The surface this nanobody covers is a stretch of β-strands and neighbouring loops, with exposed hydrophobic side chains among charged ones. It belongs to WD repeat and SOCS box-containing protein 1 from Ovalentaria.

Target sequence: MPKGLFRGSLAPEPPGQSVFLWNMDKYTLIRKLEGHHNDVVSCEFSPDGALLATASYDTRVIVWDHHKATILLELGHLFPPPSPIFAGGANDRWVRSVSFCPDGRHIASITDDKLVRFWSIEERAPQAIASVSNGLCCAFSSEGSVLAAGTRDGSVHLWECPRSIASLQHMCRMALRRVMATQQVEALAIPTPLRDYLTYKVI

Starting nanobody: QVQLQESGGGLVQAGGSLRLSCAASGSISSKSVTTWYRQAPGKQREWVATMLSNGNTDYASSVEGRFTLSRDNAKNTVYLQMNSLKPEDTAVYYCNLYNNGREYWGQGTQVTVSS

This is the structural model for those sequences.
Amino acid sequence: MPKGLFRGSLAPEPPGQSVFLWNMDKYTLIRKLEGHHNDVVSCEFSPDGALLATASYDTRVIVWDHHKATILLELGHLFPPPSPIFAGGANDRWVRSVSFCPDGRHIASITDDKLVRFWSIEERAPQAIASVSNGLCCAFSSEGSVLAAGTRDGSVHLWECPRSIASLQHMCRMALRRVMATQQVEALAIPTPLRDYLTYKVI
Amino acid sequence: QVQLQESGGGLVQAGGSLRLSCAASGSISSKSVTTWYRQAPGKQREWVATMLSNGNTDYASSVEGRFTLSRDNAKNTVYLQMNSLKPEDTAVYYCNLYNNGREYWGQGTQVTVSS
């Protein structure tokens, strides 16, 4: 079903905490994703379309199984997440931007602490950190070897990304998940460990 | 639960050295990542250095060549060796740990470098 590739859109509301997923063939709302506690300002699908990363002023990047509307992991949050505070005080953990690496295994984030972080989803920790003042957005090159960040003063900063070699299993997972939603994988007659891997319950 | 304790701060003359320690207690992943930050009075907190899970280290340009990270895995402790200290290095130094998807902070240790 080639028209079944869904695309999400960011639709911040007051308080701006929800993410809306739309069917762009039918122009209908598919679902809302709820879990952020402050403005959601950036989102991007994984390269296989199976995952969605969202960035929020609640200090977190959330990675979702958007087919099931479930949270798979959270990066960079404080527990409990801080309440929304807008009274001029710096909350240097607001996440301004998120990007999924084309390898499907890494995420870049920009926060108000003047850092760009290159996260390993498997390790749930940064594999590289760099300074960038007033960063607003970031994006990977199409092959994932370069990360670009744009700043408020109009400069663009580039970094070579740490090298990683994806396993054959992960490359096969991404190929399958480009054409299968989570519910379709769950319906396969396959062993539970493989089903858990293909649905990203195991990274 | 994970708890962090910084130690090793103090008063030192310019050109001197200090070694800060960040000791972690609790269940620590082999993939954990330790970061040092510092905050001078009236300034925003700034990143200083990071010890990645594979042992690789990254440093802010303001401290590169003068500060060195090391780790004692038996003690779950990361050290920040600070050499050739300058008055501009005066700050409260904070240890930060990413462990199993969670971020933890220590209470901070004061470093004062006199001219």

Every structure here, and every gain, loss or tie, is a computational estimate, not a measurement. Numbering runs sequentially along each chain rather than by an antibody scheme. Mutations are always in the binder, and the residues they touch are the target's. Each step modifies the baseline, the best design so far.

We begin with Ser53Asn + Tyr98Pro + Arg102Val. Ser53 in CDR2 hydrogen-bonds to target Glu123. In CDR3, Tyr98 bonds to Arg117 and rests on Trp119 and Pro126, while Arg102 grazes Phe79. The variant is predicted to bind worse. No reliable pose emerges, though proline may distort the base of CDR3.

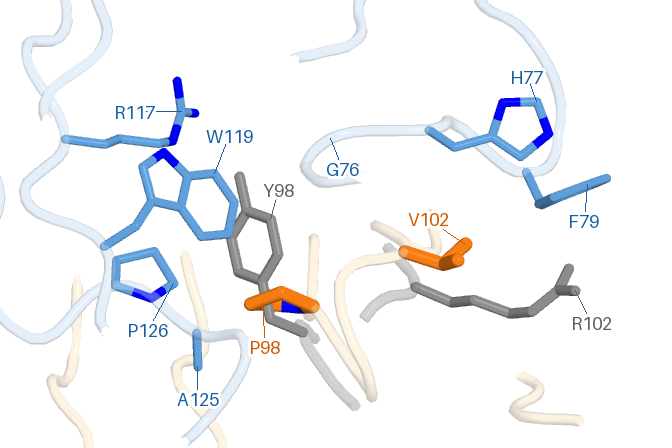
Tyr98Pro and Arg102Val near target Phe79, Arg117 and Trp119, with old side chains gray, new ones orange and target residues blue. Here and below, any dashes link polar atoms that lie close in one sampled model; the text goes by what most predictions agree on, which may be fewer bonds.

Next comes Leu52Arg + Gly101Asp + Glu103Arg. Leu52 lies against target Gln127, Gly101 skims Glu74, His77 and Arg124, and Glu103 touches Leu78 and salt-bridges to Arg93. The modelled interaction gets much weaker. The pose is uncertain, but a positive charge facing Arg93 is a plausible cause.

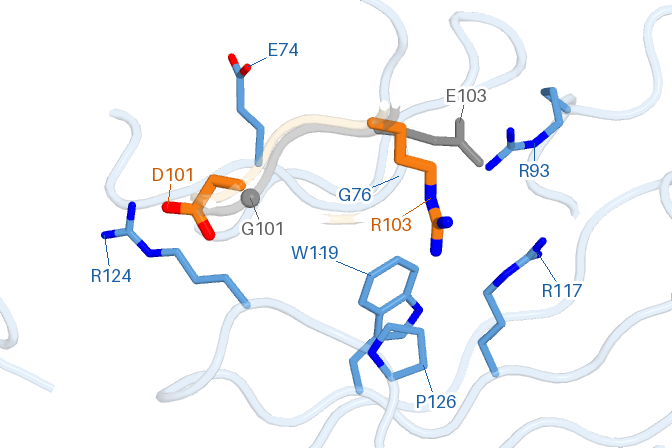
Glu103Arg and Gly101Asp, overlaid on the earlier pose, near target Glu74, Arg93 and Arg124.

Thr35Asn changes a CDR1 residue that only brushes target Ile129. It is predicted to be helpful and becomes the baseline. Asn35 has no steady contact, so the benefit is probably indirect: binder Tyr37 gains hydrogen bonds to target Arg93 and Asp113, although binder Ser53 loses its bond to Glu123.

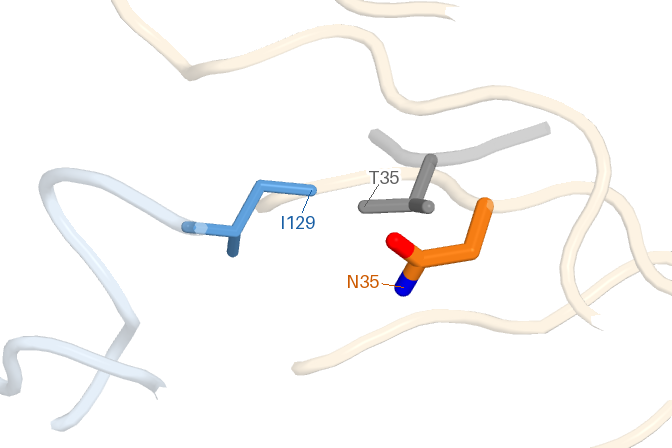
Thr35Asn beside target Ile129.

In Thr50Pro + Tyr98Ile, the threonine sits against target Ile129 and the tyrosine against Arg117, Trp119 and Pro126. The modelled interaction gets much stronger, and both mutations are kept. Ile98 gives up the Arg117 hydrogen bond but retains Trp119 and Pro126. Pro50 hardly reaches Ile129, which binder Leu52 now contacts. A compact hydrophobic residue may suit position 98, though the credit is shared.

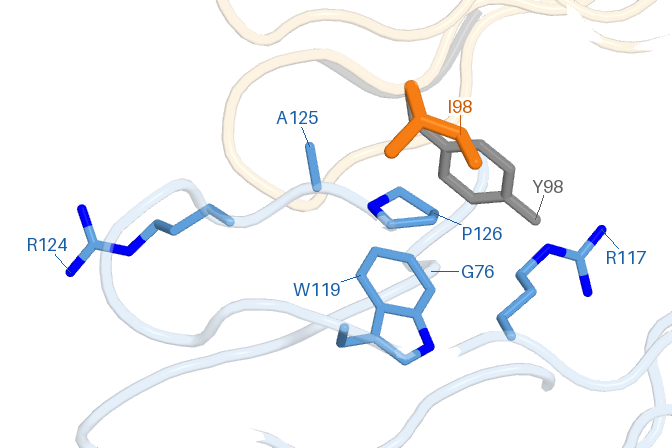
Tyr98Ile near target Arg117, Trp119 and Pro126.

Now consider Asn35Leu + Leu52Phe + Asp58Gln. Asn35 grazes target Ile129, Leu52 touches Gln127 and Ile129, and Asp58 has no steady partner. This set is predicted to bind better and is carried forward. Leu35 just reaches Leu115, Phe52 spans Pro126 to Ile129, and Gln58 lies against Ile129 and hydrogen-bonds to its backbone. Fuller coverage of this strand probably helps.

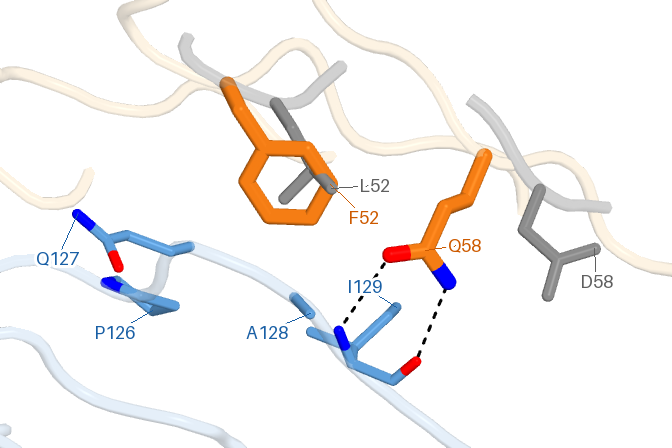
Leu52Phe and Asp58Gln along target Pro126 to Ile129.

Ser53Lys + Gly101Trp replaces a serine that now barely meets target Glu123 and a glycine making backbone hydrogen bonds with Gly76 and Arg124. The pair is predicted to be harmful. Trp101 keeps those bonds and adds hydrophobic contacts, including Leu75 and Trp119. Lys53 engages Glu123, but binder Lys31 loses its salt bridge there, so the lysines may compete.

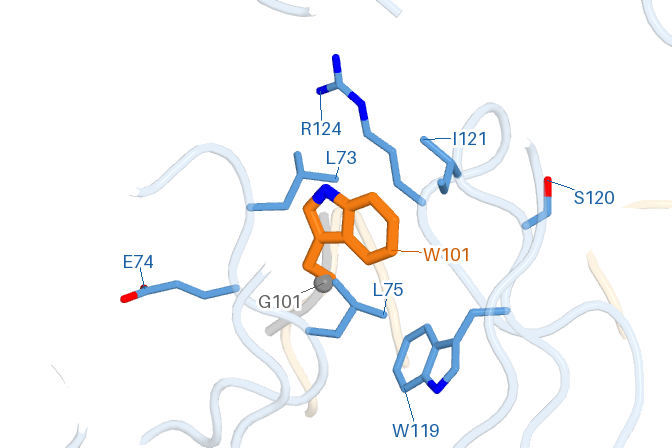
Gly101Trp among target Leu73, Leu75, Trp119 and Arg124.

Phe52Ile + Ser53Phe + Glu103Asp alters the ring covering target Pro126 to Ile129, the serine near Glu123, and the glutamate paired with Arg93. The modelled interaction weakens. Asp103 keeps the salt bridge, Phe53 reaches Trp159, and Ile52 trades side-chain packing for a backbone bond with Ile129. Binder Trp47 and Gln58 lose contacts along that strand, which may explain the decline.

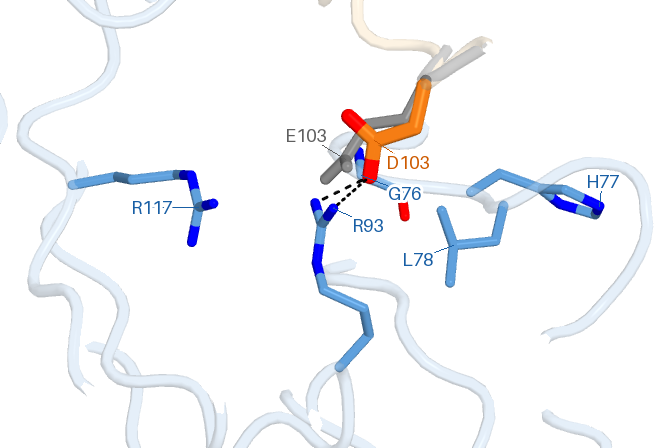
Glu103Asp near target Gly76, His77 and Arg93.

Ser53Gly removes a side chain that scarcely touches target Glu123. It is predicted to be harmless but no improvement, so the baseline stays. Glycine makes no steady contact, suggesting that the serine contributes little in this design.

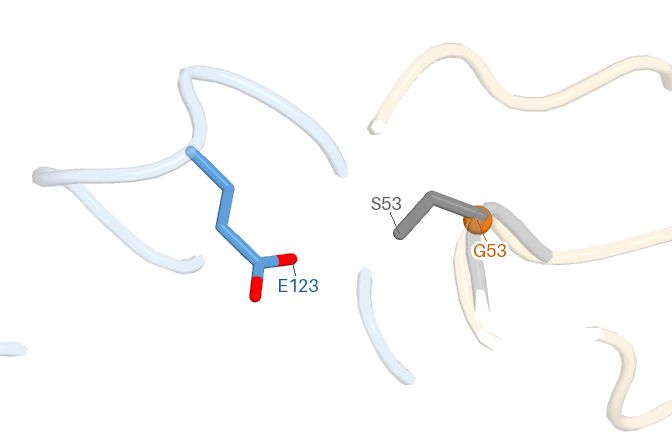
Ser53Gly beside target Glu123.

With Ser53Leu + Ile98Tyr + Gly101Val, the same serine changes along with the isoleucine on target Trp119, Ala125 and Pro126 and the backbone-bonded glycine. Predicted binding is worse. Leu53 and Tyr98 add contacts, but the pose shifts, Val101 lacks the backbone bonds, and binder Lys31 leaves Glu123. The added bulk may unseat the nanobody.

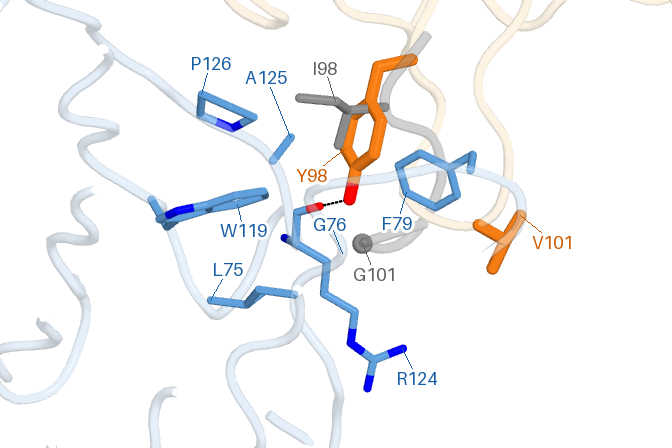
Ile98Tyr and Gly101Val near target Phe79, Trp119 and Arg124.

The next step is Pro50Gly + Phe52Ile + Ile98Val + Tyr104Phe. Pro50 and Phe52 lie along the target's Ile129 strand, Ile98 covers Trp119, Ala125 and Pro126, and Tyr104 has no steady contact. The modelled interaction gets stronger, giving a new baseline. Gly50 and Phe104 have no steady partners, Ile52 touches Gln127 and Ala128, and Val98 retains Trp119 and Pro126. Binder Ser53 gains hydrogen bonds to the Pro126 backbone, so smaller side chains may let CDR2 settle closer.

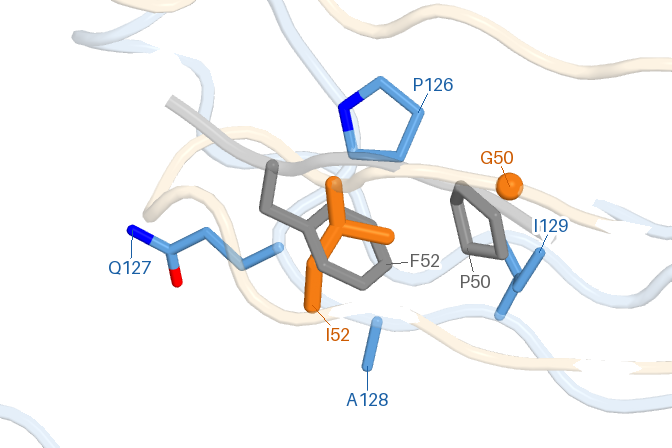
Phe52Ile and Pro50Gly along target Pro126 to Ile129.

Take Leu35His + Gln58Arg + Asn100Asp + Glu103Gln. Leu35 skims target Leu115, Arg117 and Ile129, Gln58 bonds to the Ile129 backbone, Asn100 grazes Arg124, and Glu103 pairs with Arg93. The variant is predicted to bind far worse. Without a trustworthy pose, the loss of Glu103's charge is only one suspect.

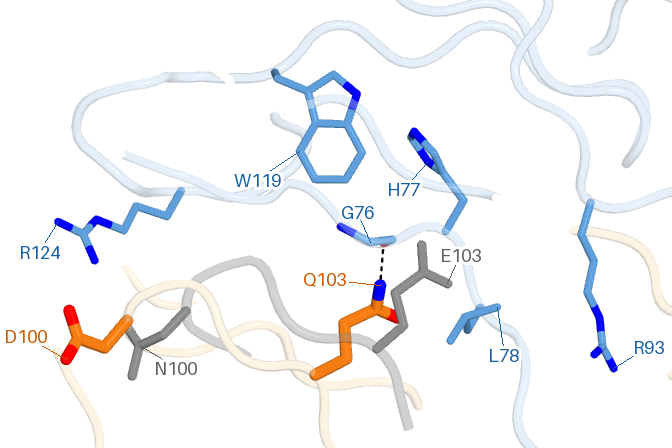
Glu103Gln and Asn100Asp near target Arg93 and Arg124.

Lys31Tyr + Leu35Glu + Gln58Phe + Asn96Tyr changes Leu35 and Gln58 again, plus the lysine salt-bridged to target Glu123 and an asparagine barely reaching Arg93. The modelled interaction weakens sharply. Glu35 pairs with Arg117 and Tyr96 bonds to Arg93, but Tyr31 loses the salt bridge and Phe58 the backbone bond. Binder Ser53 also loses hydrogen bonds. The new polar contacts apparently cannot replace the old.

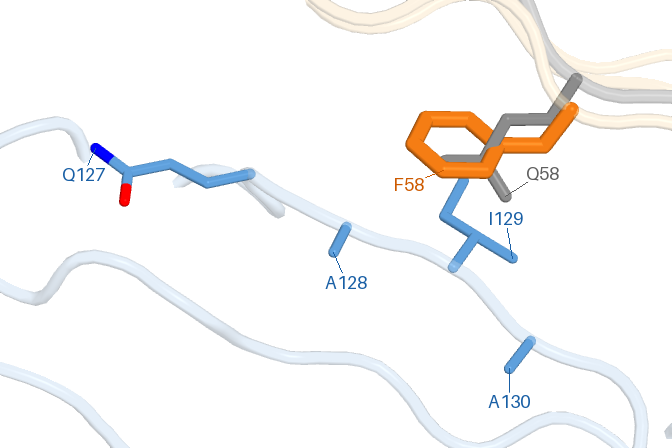
Gln58Phe beside target Ala128 and Ile129.

Within CDR3, Asn96Ser + Asn100Gly + Gly101Arg replaces light contacts with target Arg93 and Arg124, and the glycine bonded to Gly76 and Arg124. It is predicted to be very harmful. No dependable pose results, though arginine could crowd the loop or repel Arg124.

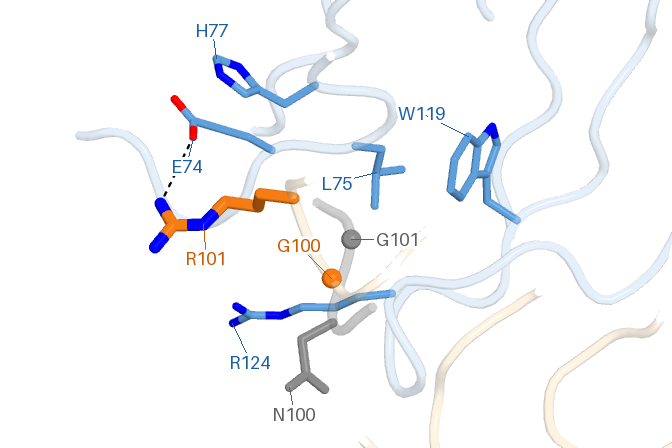
Gly101Arg and Asn100Gly near target Glu74, Trp119 and Arg124.

Lys31Arg + Leu35Thr + Ile52Leu involves the partner of target Glu123, the leucine skimming Leu115, and the isoleucine on Gln127 and Ala128. Predicted binding is much worse. Arg31 keeps the salt bridge, Leu52 adds Ile129, and Thr35 has no steady contact. CDR3 contacts rearrange, but these changes do not clearly explain so large a drop.

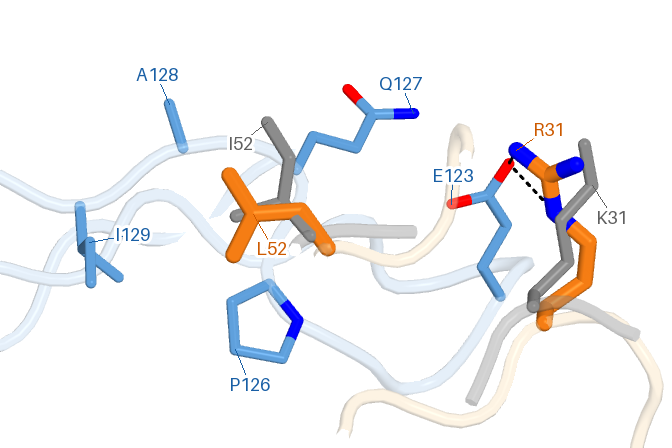
Ile52Leu and Lys31Arg near target Glu123, Gln127 and Ile129.

Val98Tyr, on its own, enlarges the residue resting on target Trp119 and Pro126. The modelled interaction gets far weaker. Tyrosine adds Ala125, but binder Ile52 leaves Ala128, binder Ser53 loses its backbone pairing with Pro126, and binder Arg45 comes close to the like-charged Arg93. The ring probably disturbs the fit of the surrounding interface.

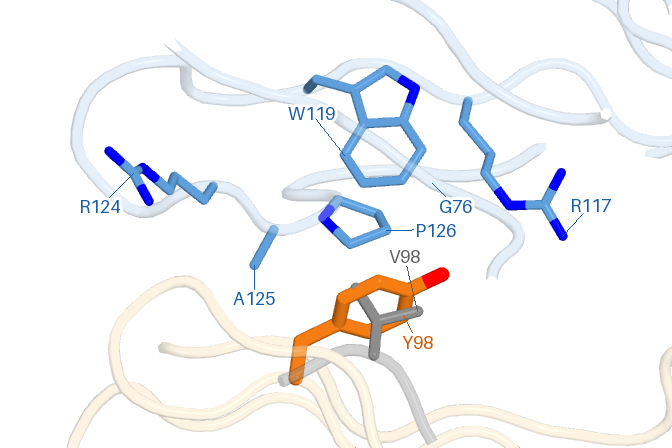
Val98Tyr against target Trp119, Ala125 and Pro126.

In Leu35Pro + Gly101Ser, the leucine lightly touches target Leu115, Arg117 and Ile129, and the glycine bonds to Gly76 and Arg124. The pair is predicted to bind far worse. The pose is unresolved. Proline may disrupt a binder strand, or serine may restrict CDR3.

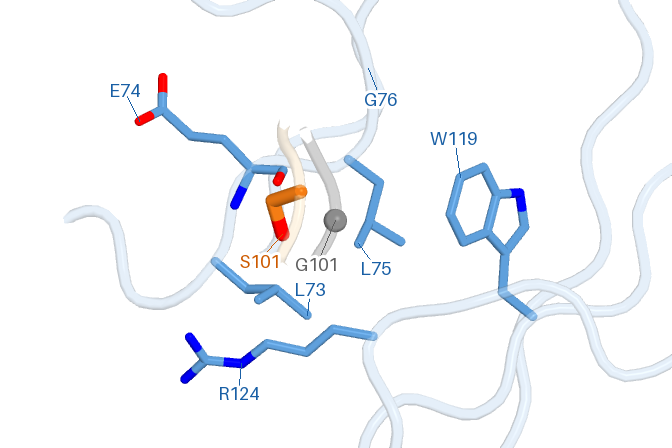
Gly101Ser, overlaid on the earlier pose, near target Gly76 and Arg124.

Lys31Pro + Ser53Leu + Gly101Ala changes that glycine and both partners of target Glu123, with Ser53 also bonded to Pro126. The combination is predicted to be harmful. Ala101 keeps its backbone bonds and touches Leu75, while Pro31 and Leu53 offer only packing. Losing the salt bridge and the serine's hydrogen bonds is the likely cost.

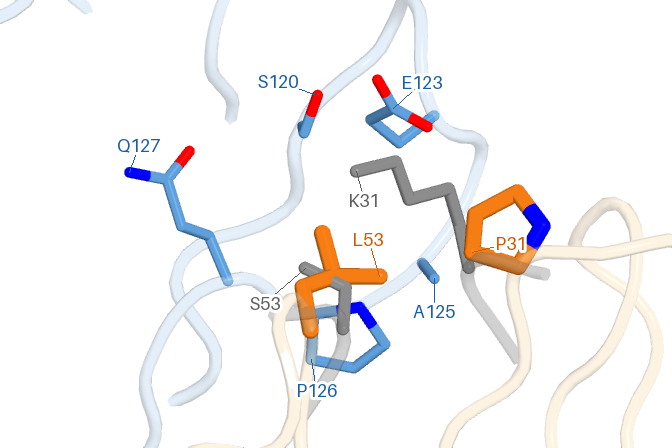
Ser53Leu and Lys31Pro near target Glu123 and Pro126.

Lys31Arg + Leu35Phe + Arg102Ser + Glu103Gln alters the residues paired with target Glu123 and Arg93, the lightly touching Leu35, and the arginine lying on Leu78. The modelled interaction becomes much weaker. Arg31 preserves its salt bridge, Phe35 meets Pro126 and Ile129, and Ser102 only grazes His77. Gln103 makes backbone bonds but loses the Arg93 salt bridge, which may contribute.

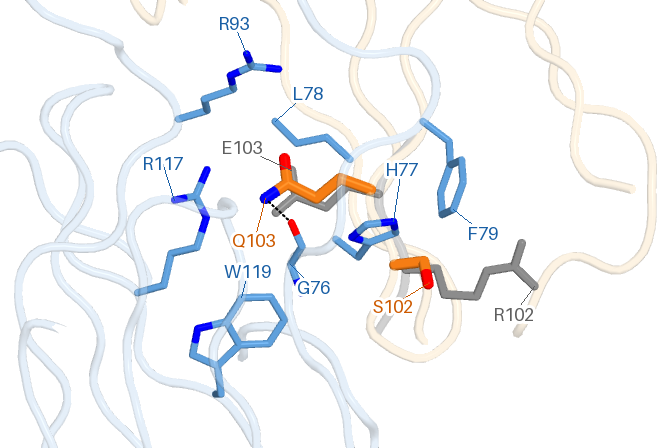
Glu103Gln and Arg102Ser near target His77, Leu78 and Arg93.

The best design carries Thr35Leu + Thr50Gly + Leu52Ile + Asp58Gln + Tyr98Val + Tyr104Phe. It has a confidently modelled interface and is predicted to bind far better than the start.

Final nanobody: QVQLQESGGGLVQAGGSLRLSCAASGSISSKSVTLWYRQAPGKQREWVAGMISNGNTQYASSVEGRFTLSRDNAKNTVYLQMNSLKPEDTAVYYCNLVNNGREFWGQGTQVTVSS

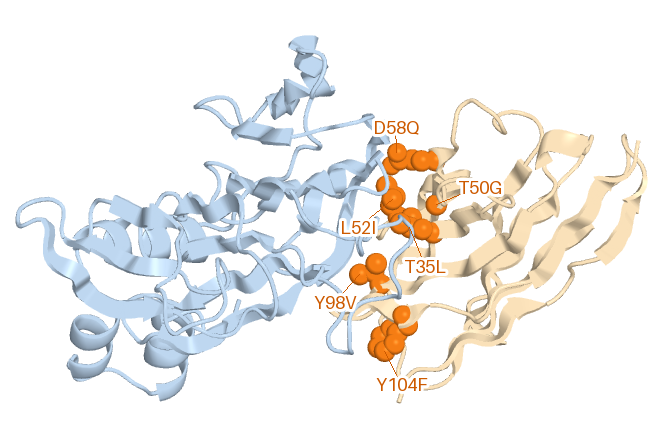
The final complex, with the target pale blue, the binder pale orange and side chains that differ from the start as orange spheres.

Against this target, the predictions favor close fit over added bulk. The clearest case is binder position 98, where a compact hydrophobic residue suits target Trp119 and Pro126 and tyrosine should be avoided. Along the target's Pro126 to Ile129 strand, they favor binder Gly50 and Ile52, with Ser53 and Gln58 supplying hydrogen bonds to its backbone.

They also favor keeping binder Lys31 opposite target Glu123, an acidic residue at 103 opposite Arg93, glycine at 101 and leucine at 35. Replacements at these positions came in groups, so the evidence for each is less direct. The untested binder framework completes the interface: Tyr37 bonds to target Asp113 and Arg117, Arg45 pairs with Asp92, and Trp47 covers Leu115 and Ile129. Avoid trading established salt bridges and backbone bonds for extra packing, an exchange the predictions repeatedly disfavor.